Student: The only cysteine in this hemerythrin from Heliobacteriaceae lies on a helix, beside a leucine and a tyrosine. How does a 93-residue minibinder cover that patch?
Target: MFKWDEKYKIGIWQIDEQHQELFRIAGQAYNLLNETREDKFDDIIEVIKELQRYTVYHFNTEEGFMTEHNYDGFRVQKQQHGEFVNKIYSIEAEQINEDQEDFILGLLCYVSEWLINHILEEDMKMVKLKRLRA
Starting binder: DEEELSAETLAEALEAAEEAMEEAADDGDGDEDGFFSIYVSVFRDFGFDVDEDDFRNSPAFLLVLLLVLVDQAMRRKGSGRSLSRAFRRFFRQ

The predicted pose of the binder on its target:
């Protein structure tokens, strides 16, 4: 009797898959933290580039879906997407090299905070929509 | 306010969790589930929606698990670094 069962399964599976990719990228950063190498700059740059590519792909997919379905939360999601993109694209080599381990820790915390807030907002909006239409 | 969590709220929750982890380590309990429970309890007190009825399958649960793994890795290395300080520095840049 779940009205959104078919849509929930397909839509959430696609979102879960994309968030699993973000977890994989965070796992790369975690592994860099555990490595004993002295200079990790090139590998940190690669993690940042993967975040940039994922961000563009993920946000374009979500915004396209929201526009196609006239999703009520489009403006808020677009603002959150813009904030994340601006932060990731503004990273400079000087920030990384000042203290590479500290940078990796801060990046992991920031990505984790963003995921928590992003996921919680989407879950709350979906629950609210289900209640209004029930 | 529960509806809008700030970066400072996350930093405070990380600080509180780090302190609680230090106290648990002194007790010598050694229970990995105990460390995870400490993070869940602290983050819930700071307004993170780690659902007590479905926390094992929630995205917030998975992210808390990641944070615990990072904290344990830093403690194992003996680096003296703090998650809350690193986050504050990164966020405010």
């Amino acid at each position: 009797m779940f009205k959104w069962d078919e849509k929930y399964k397909i839509g959430i599976w696609q979102i879960d898959e994309q968030h699993q990719e973000l977890f994989r990228i965070a796992g790369q950063a975690y592994n860099l933290l555990n490595e004993t190498r002295e200079d990790k700059f090139d590998d940190i740059i690669e993690v940042i580039k993967e975040l940039q590519r994922y961000t563009v792909y993920h946000f374009n997919t979500e915004e396209g879906f929201m526009t196609e379905h006239n999703y009520d939360g489009f403006r808020v999601q677009k603002q959150q997407h813009g904030e994340f993109v601006n932060k990731i694209y503004s990273i400079e080599a000087e920030q990384i090299n000042e203290d590479q381990e500290d940078f990796i820790l801060g990046l992991l915390c920031y990505v984790s905070e963003w995921l928590i807030n992003h996921i919680l907002e989407e879950d709350m909006k979906m629950v609210k929509l289900k209640r209004l239409r029930a | 306010d529960e509806e809008e969590l700030s970066a400072e709220t996350l930093a405070e929750a990380l600080e509180a969790a780090e302190e609680a982890m230090e106290e648990a380590a002194d007790d010598g309990d050694g229970d990995e589930d105990g460390f995870f429970s400490i993070y869940v309890s602290v983050f819930r007190d700071f307004g993170f929606d780690v659902d007590e009825d479905d926390f094992r399958n929630s995205p917030a649960f998975l992210l808390v698990l990641l944070l615990v793994l990072v904290d344990q890795a830093m403690r194992r290395k003996g680096s003296g670094r703090s998650l809350s300080r690193a986050f504050r520095r990164f966020f405010r840049q």

Tutor: Mainly with its third and fourth helices, the fourth lying across that cysteine, C109. All structures and binding effects here are computed, and none is measured.

Student: What does L83V do in the binder's fourth helix?

Tutor: Predicted affinity decreases. L83 rests against the target's L105 and C109, and the variant has no reliable pose. Valine is shorter and less suited to helices, so it may fill this spot poorly.

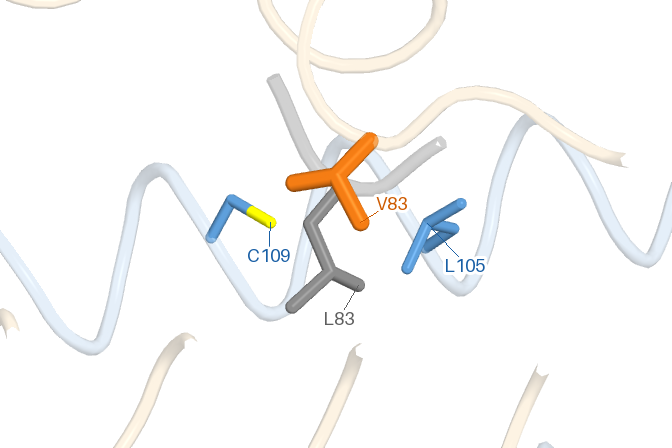
L83V near L105 and C109, with the old side chain gray, the new one orange and target residues blue. In every panel, a dashed line is a polar contact in that particular model; the text goes by what most predictions agree on, which may be fewer bonds.

Student: And P59F/F87I?

Tutor: Predicted binding is weaker. P59, in the third helix, has no consistent target contact, while F87 covers the target's C109 and Y110. Losing that ring may matter, but with paired substitutions and an uncertain pose, the cause stays open.

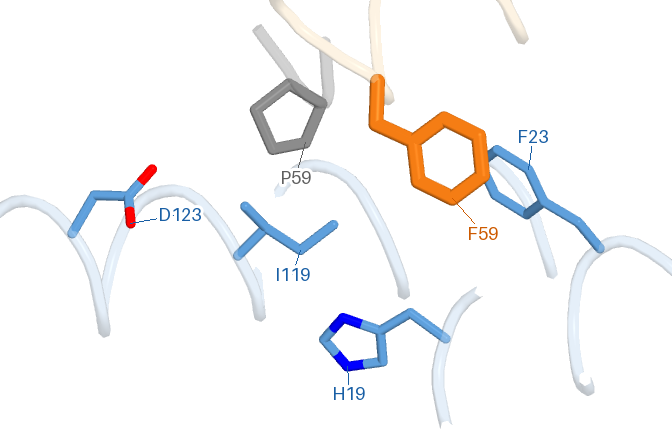
P59F laid onto the earlier design's pose, near the target's H19, F23, I119 and D123.

Student: What about L63H/F87H?

Tutor: It underperforms in silico, with no dependable placement. L63 originally meets the target's I116. Histidine is more polar than either residue it replaces and may be costly to bury, though neither substitution is isolated.

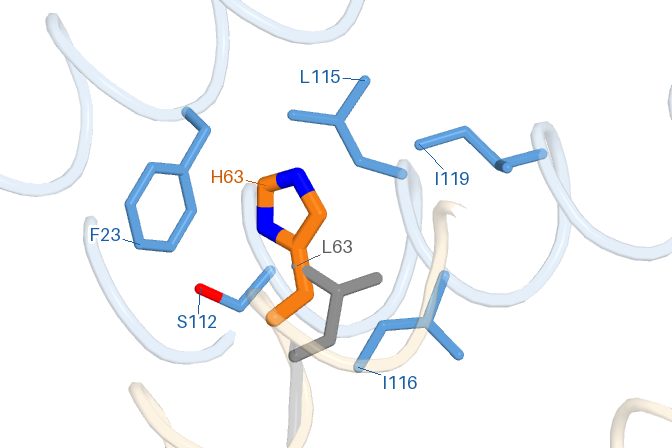
L63H near the target's F23, S112 and I116.

Student: How does F90V fare?

Tutor: It is predicted to destabilize the complex. The binder's F90 nestles among the target's K87, I91, F103, G106, L107 and Y110. Glycine leaves room for a ring that valine probably cannot fill, although the variant's pose is unresolved.

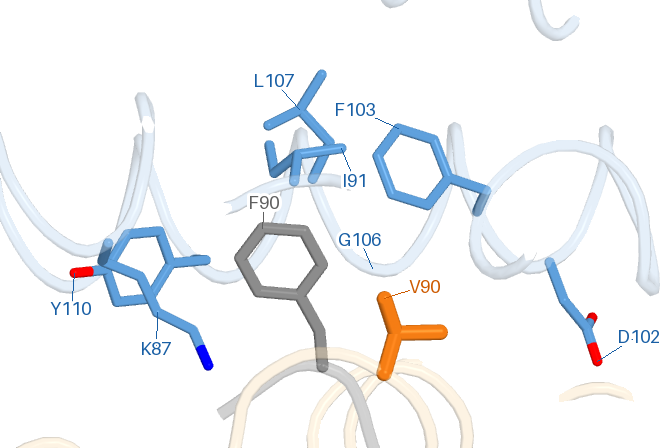
F90V among the target's I91, F103, G106, L107 and Y110.

Student: What happens with K77Y, in the third helix?

Tutor: Predicted binding is reduced. K77 hydrogen-bonds to the backbone of the target's L33 and forms a salt bridge with E101, despite the like-charged K40 nearby. The variant finds no clear pose, perhaps because tyrosine cannot supply that charge.

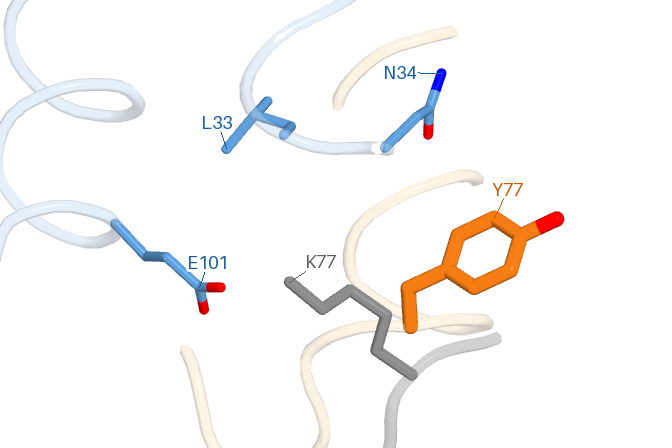
K77Y near the target's L33, N34 and E101.

Student: And R76H/L83V?

Tutor: Predicted affinity decreases, so the starting design remains the current lead. R76 has no lasting target contact, and the variant's placement is uncertain. L83V alone is already unfavorable and could account for this.

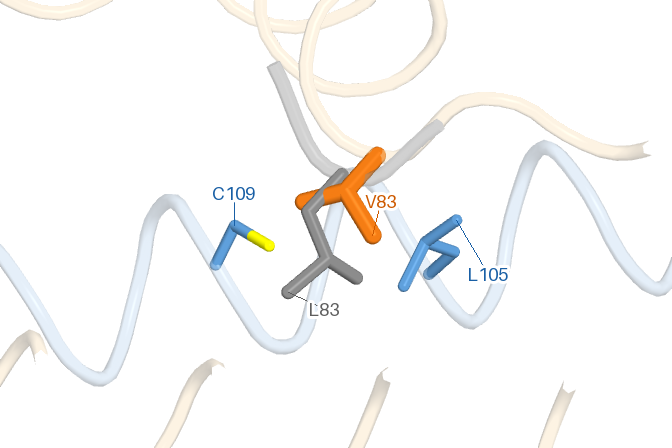
L83V beside the target's L105 and C109.

Student: What does A73L do in the third helix?

Tutor: Predicted binding is improved, making this the current lead. Alanine reaches only the target's Y30, whereas leucine also meets L33 and N34, plausibly burying more surface. Elsewhere, the binder's M74 gains contact with E101, and its Q93 loses a hydrogen bond to Q95.

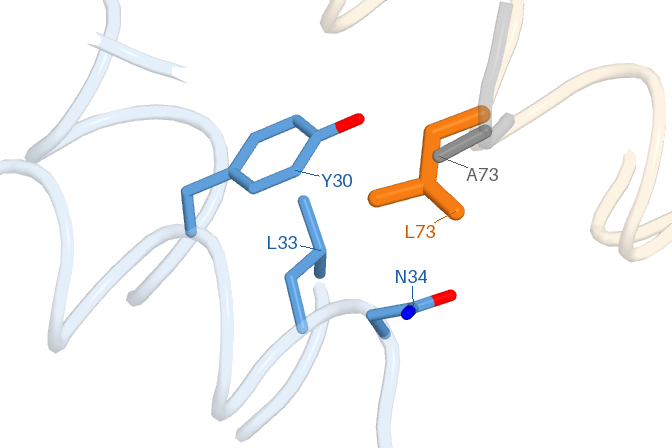
A73L beside the target's Y30, L33 and N34.

Student: On that background, what about F90L?

Tutor: Predicted affinity decreases sharply, and no trustworthy pose emerges. Leucine is hydrophobic, yet like valine it falls short. That suggests the hollow around the target's G106 needs the size or flatness of a ring.

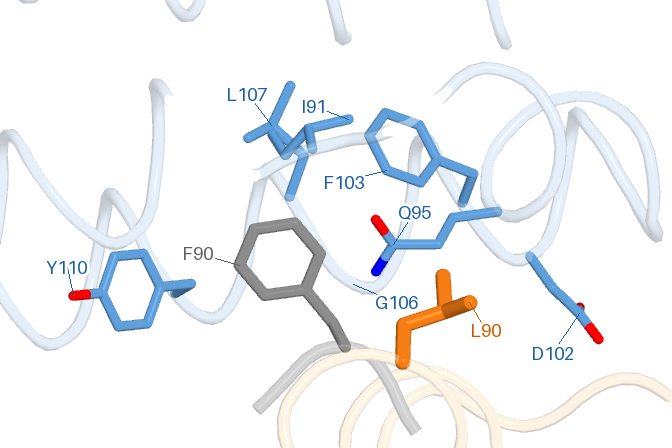
F90L among the target's I91, F103, G106, L107 and Y110.

Student: And K77H?

Tutor: Predicted binding is much weaker, without a settled pose. Histidine is shorter than lysine and mostly neutral, so, like tyrosine, it probably cannot maintain the salt bridge to the target's E101.

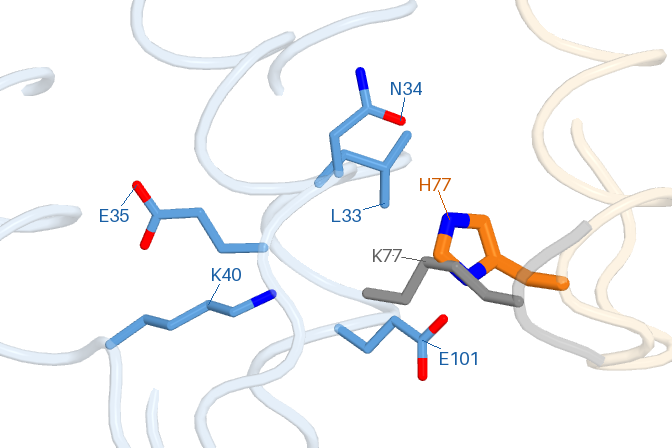
K77H near the target's L33, K40 and E101.

Student: What about N57Q, in a binder loop?

Tutor: Predicted binding is essentially unchanged, and the substitution is not kept. Either amide only grazes the target's K7. The binder's E3 also comes near the like-charged E83, with no evident net cost.

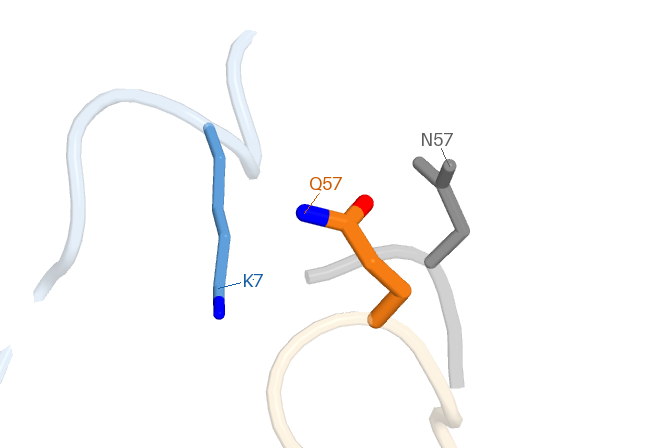
N57Q near the target's K7.

Student: How does D1N/V70I compare?

Tutor: It outperforms the current lead in silico and replaces it. Binder position 1 has no steady contact either way. In the third helix, I70 keeps valine's contacts with the target's F2 and Y30 and adds L108. Q93 regains its hydrogen bond, while E3 approaches E83. Fuller hydrophobic packing is a plausible explanation, but the substitutions are not separated.

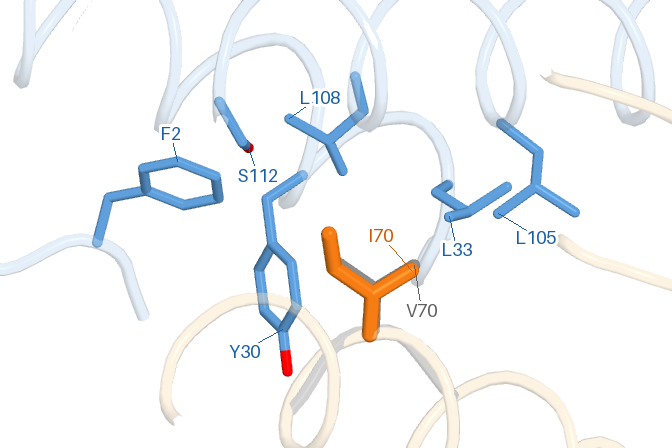
V70I near the target's F2, Y30 and L108.

Student: What follows from L69D/R81M?

Tutor: The pair is predicted to stabilize the complex, and both carry forward. L69 only brushes the target's M1 and Y30, whereas D69 lies against both and hydrogen-bonds to the M1 backbone and to Y30. In the loop after the third helix, M81 gives up arginine's salt bridges to D99 and E101, resting instead on E101, D102 and L105. M74 loses its E101 contact.

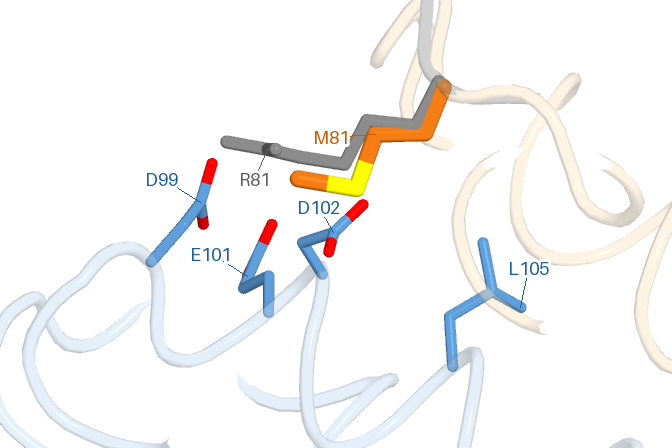
R81M near the target's D99, E101, D102 and L105.

Student: And reversing one of those, with M81R?

Tutor: Predicted affinity increases, giving a new current lead. Arginine restores the salt bridges to the target's D99 and E101, M74 touches E101 again, and the binder's S79 hydrogen-bonds to it. This acidic patch appears to prefer a positive partner. The variant also differs from the lead before L69D/R81M only by L69D, so that substitution is favorable by itself.

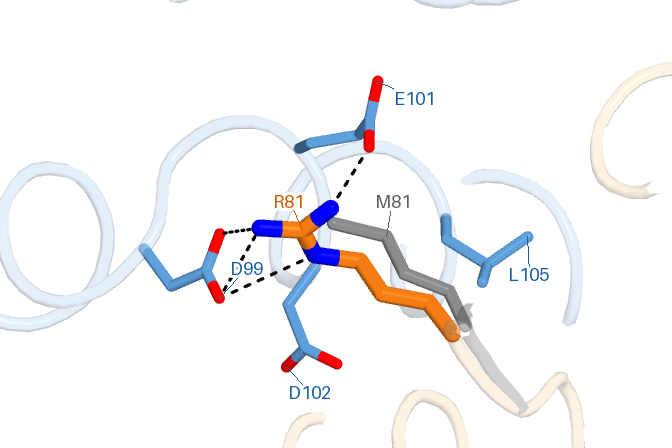
M81R near the target's D99, E101, D102 and L105.

Student: What about K77R/L83F?

Tutor: Predicted binding is greatly reduced. R77 keeps the salt bridge to the target's E101 but loses the hydrogen bond to the L33 backbone, while F83 still meets L105 and C109. The binder's M74 and S79 lose E101, and its L62 loses I116. The bulkier side chains may shift the fit, though either could be responsible.

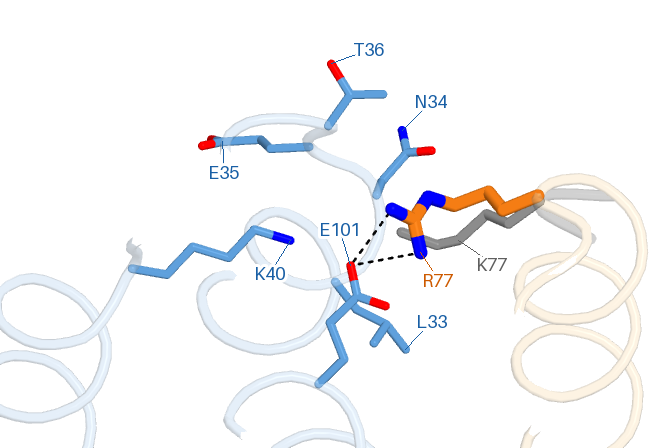
K77R near the target's L33, K40 and E101.

Student: And S6T/A7P, in the first helix?

Tutor: It underperforms in silico and is dropped. Neither position touches the target consistently, before or after, and E3 merely moves away from the target's E83, so contacts do not explain the result. Proline may disturb the helix.

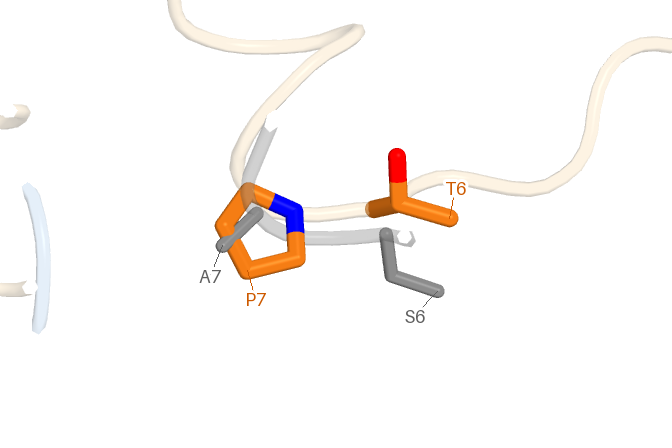
S6T/A7P, with no target residue close enough to draw.

Student: What does D69F/R89Y do?

Tutor: Predicted affinity decreases steeply, and the pose becomes uncertain. Phenylalanine cannot make D69's side-chain hydrogen bonds to the target's M1 and Y30, and tyrosine cannot replace the salt bridge from R89, in the fourth helix, to D102. Either loss could contribute.

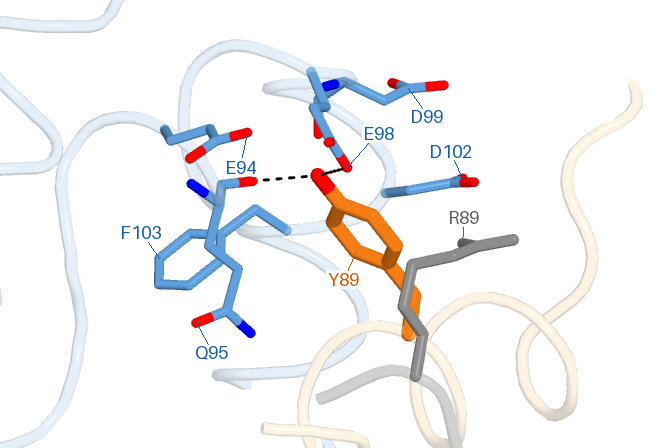
R89Y near the target's E98, D99 and D102.

Student: Which design comes out best overall?

Tutor: The one carrying D1N/L69D/V70I/A73L, with R81 restored. Its predicted binding is far stronger than the starting design's, and its interface is modelled with confidence.
Final binder: NEEELSAETLAEALEAAEEAMEEAADDGDGDEDGFFSIYVSVFRDFGFDVDEDDFRNSPAFLLVLLLVDIDQLMRRKGSGRSLSRAFRRFFRQ

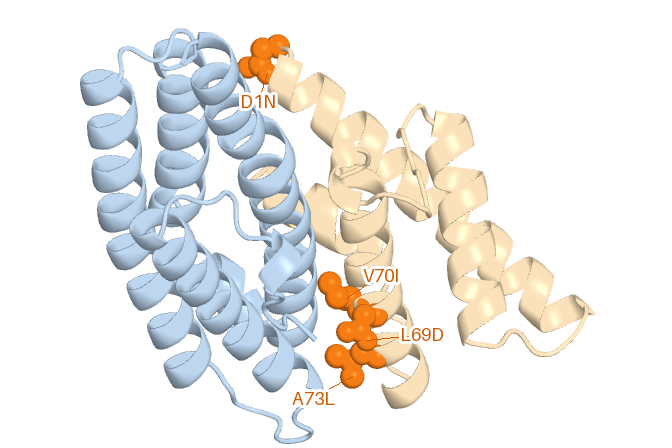
The final complex, with the target pale blue, the binder pale orange and side chains that differ from the start as orange spheres.

Student: So what does this target want from a binder?

Tutor: The predictions favor a hydrophobic center with polar partners at its edges. On the binder, that means phenylalanine at 90 over the target's G106, leucine at 83 against L105 and C109, and leucine at 73 beside Y30 and L33. L63, I70 and F87 extend that surface, though their evidence comes from paired substitutions. At the edges, the predictions favor aspartate at 69 for M1 and Y30, lysine at 77 for E101 and the L33 backbone, and arginine at 81 for D99 and E101, with R89 facing D102. They disfavor shrinking 83 or 90 and removing the positive charge at 77 or 81. Less certainly, they argue against extra bulk at 77 and 83 together, histidines in the hydrophobic center, and proline at 7.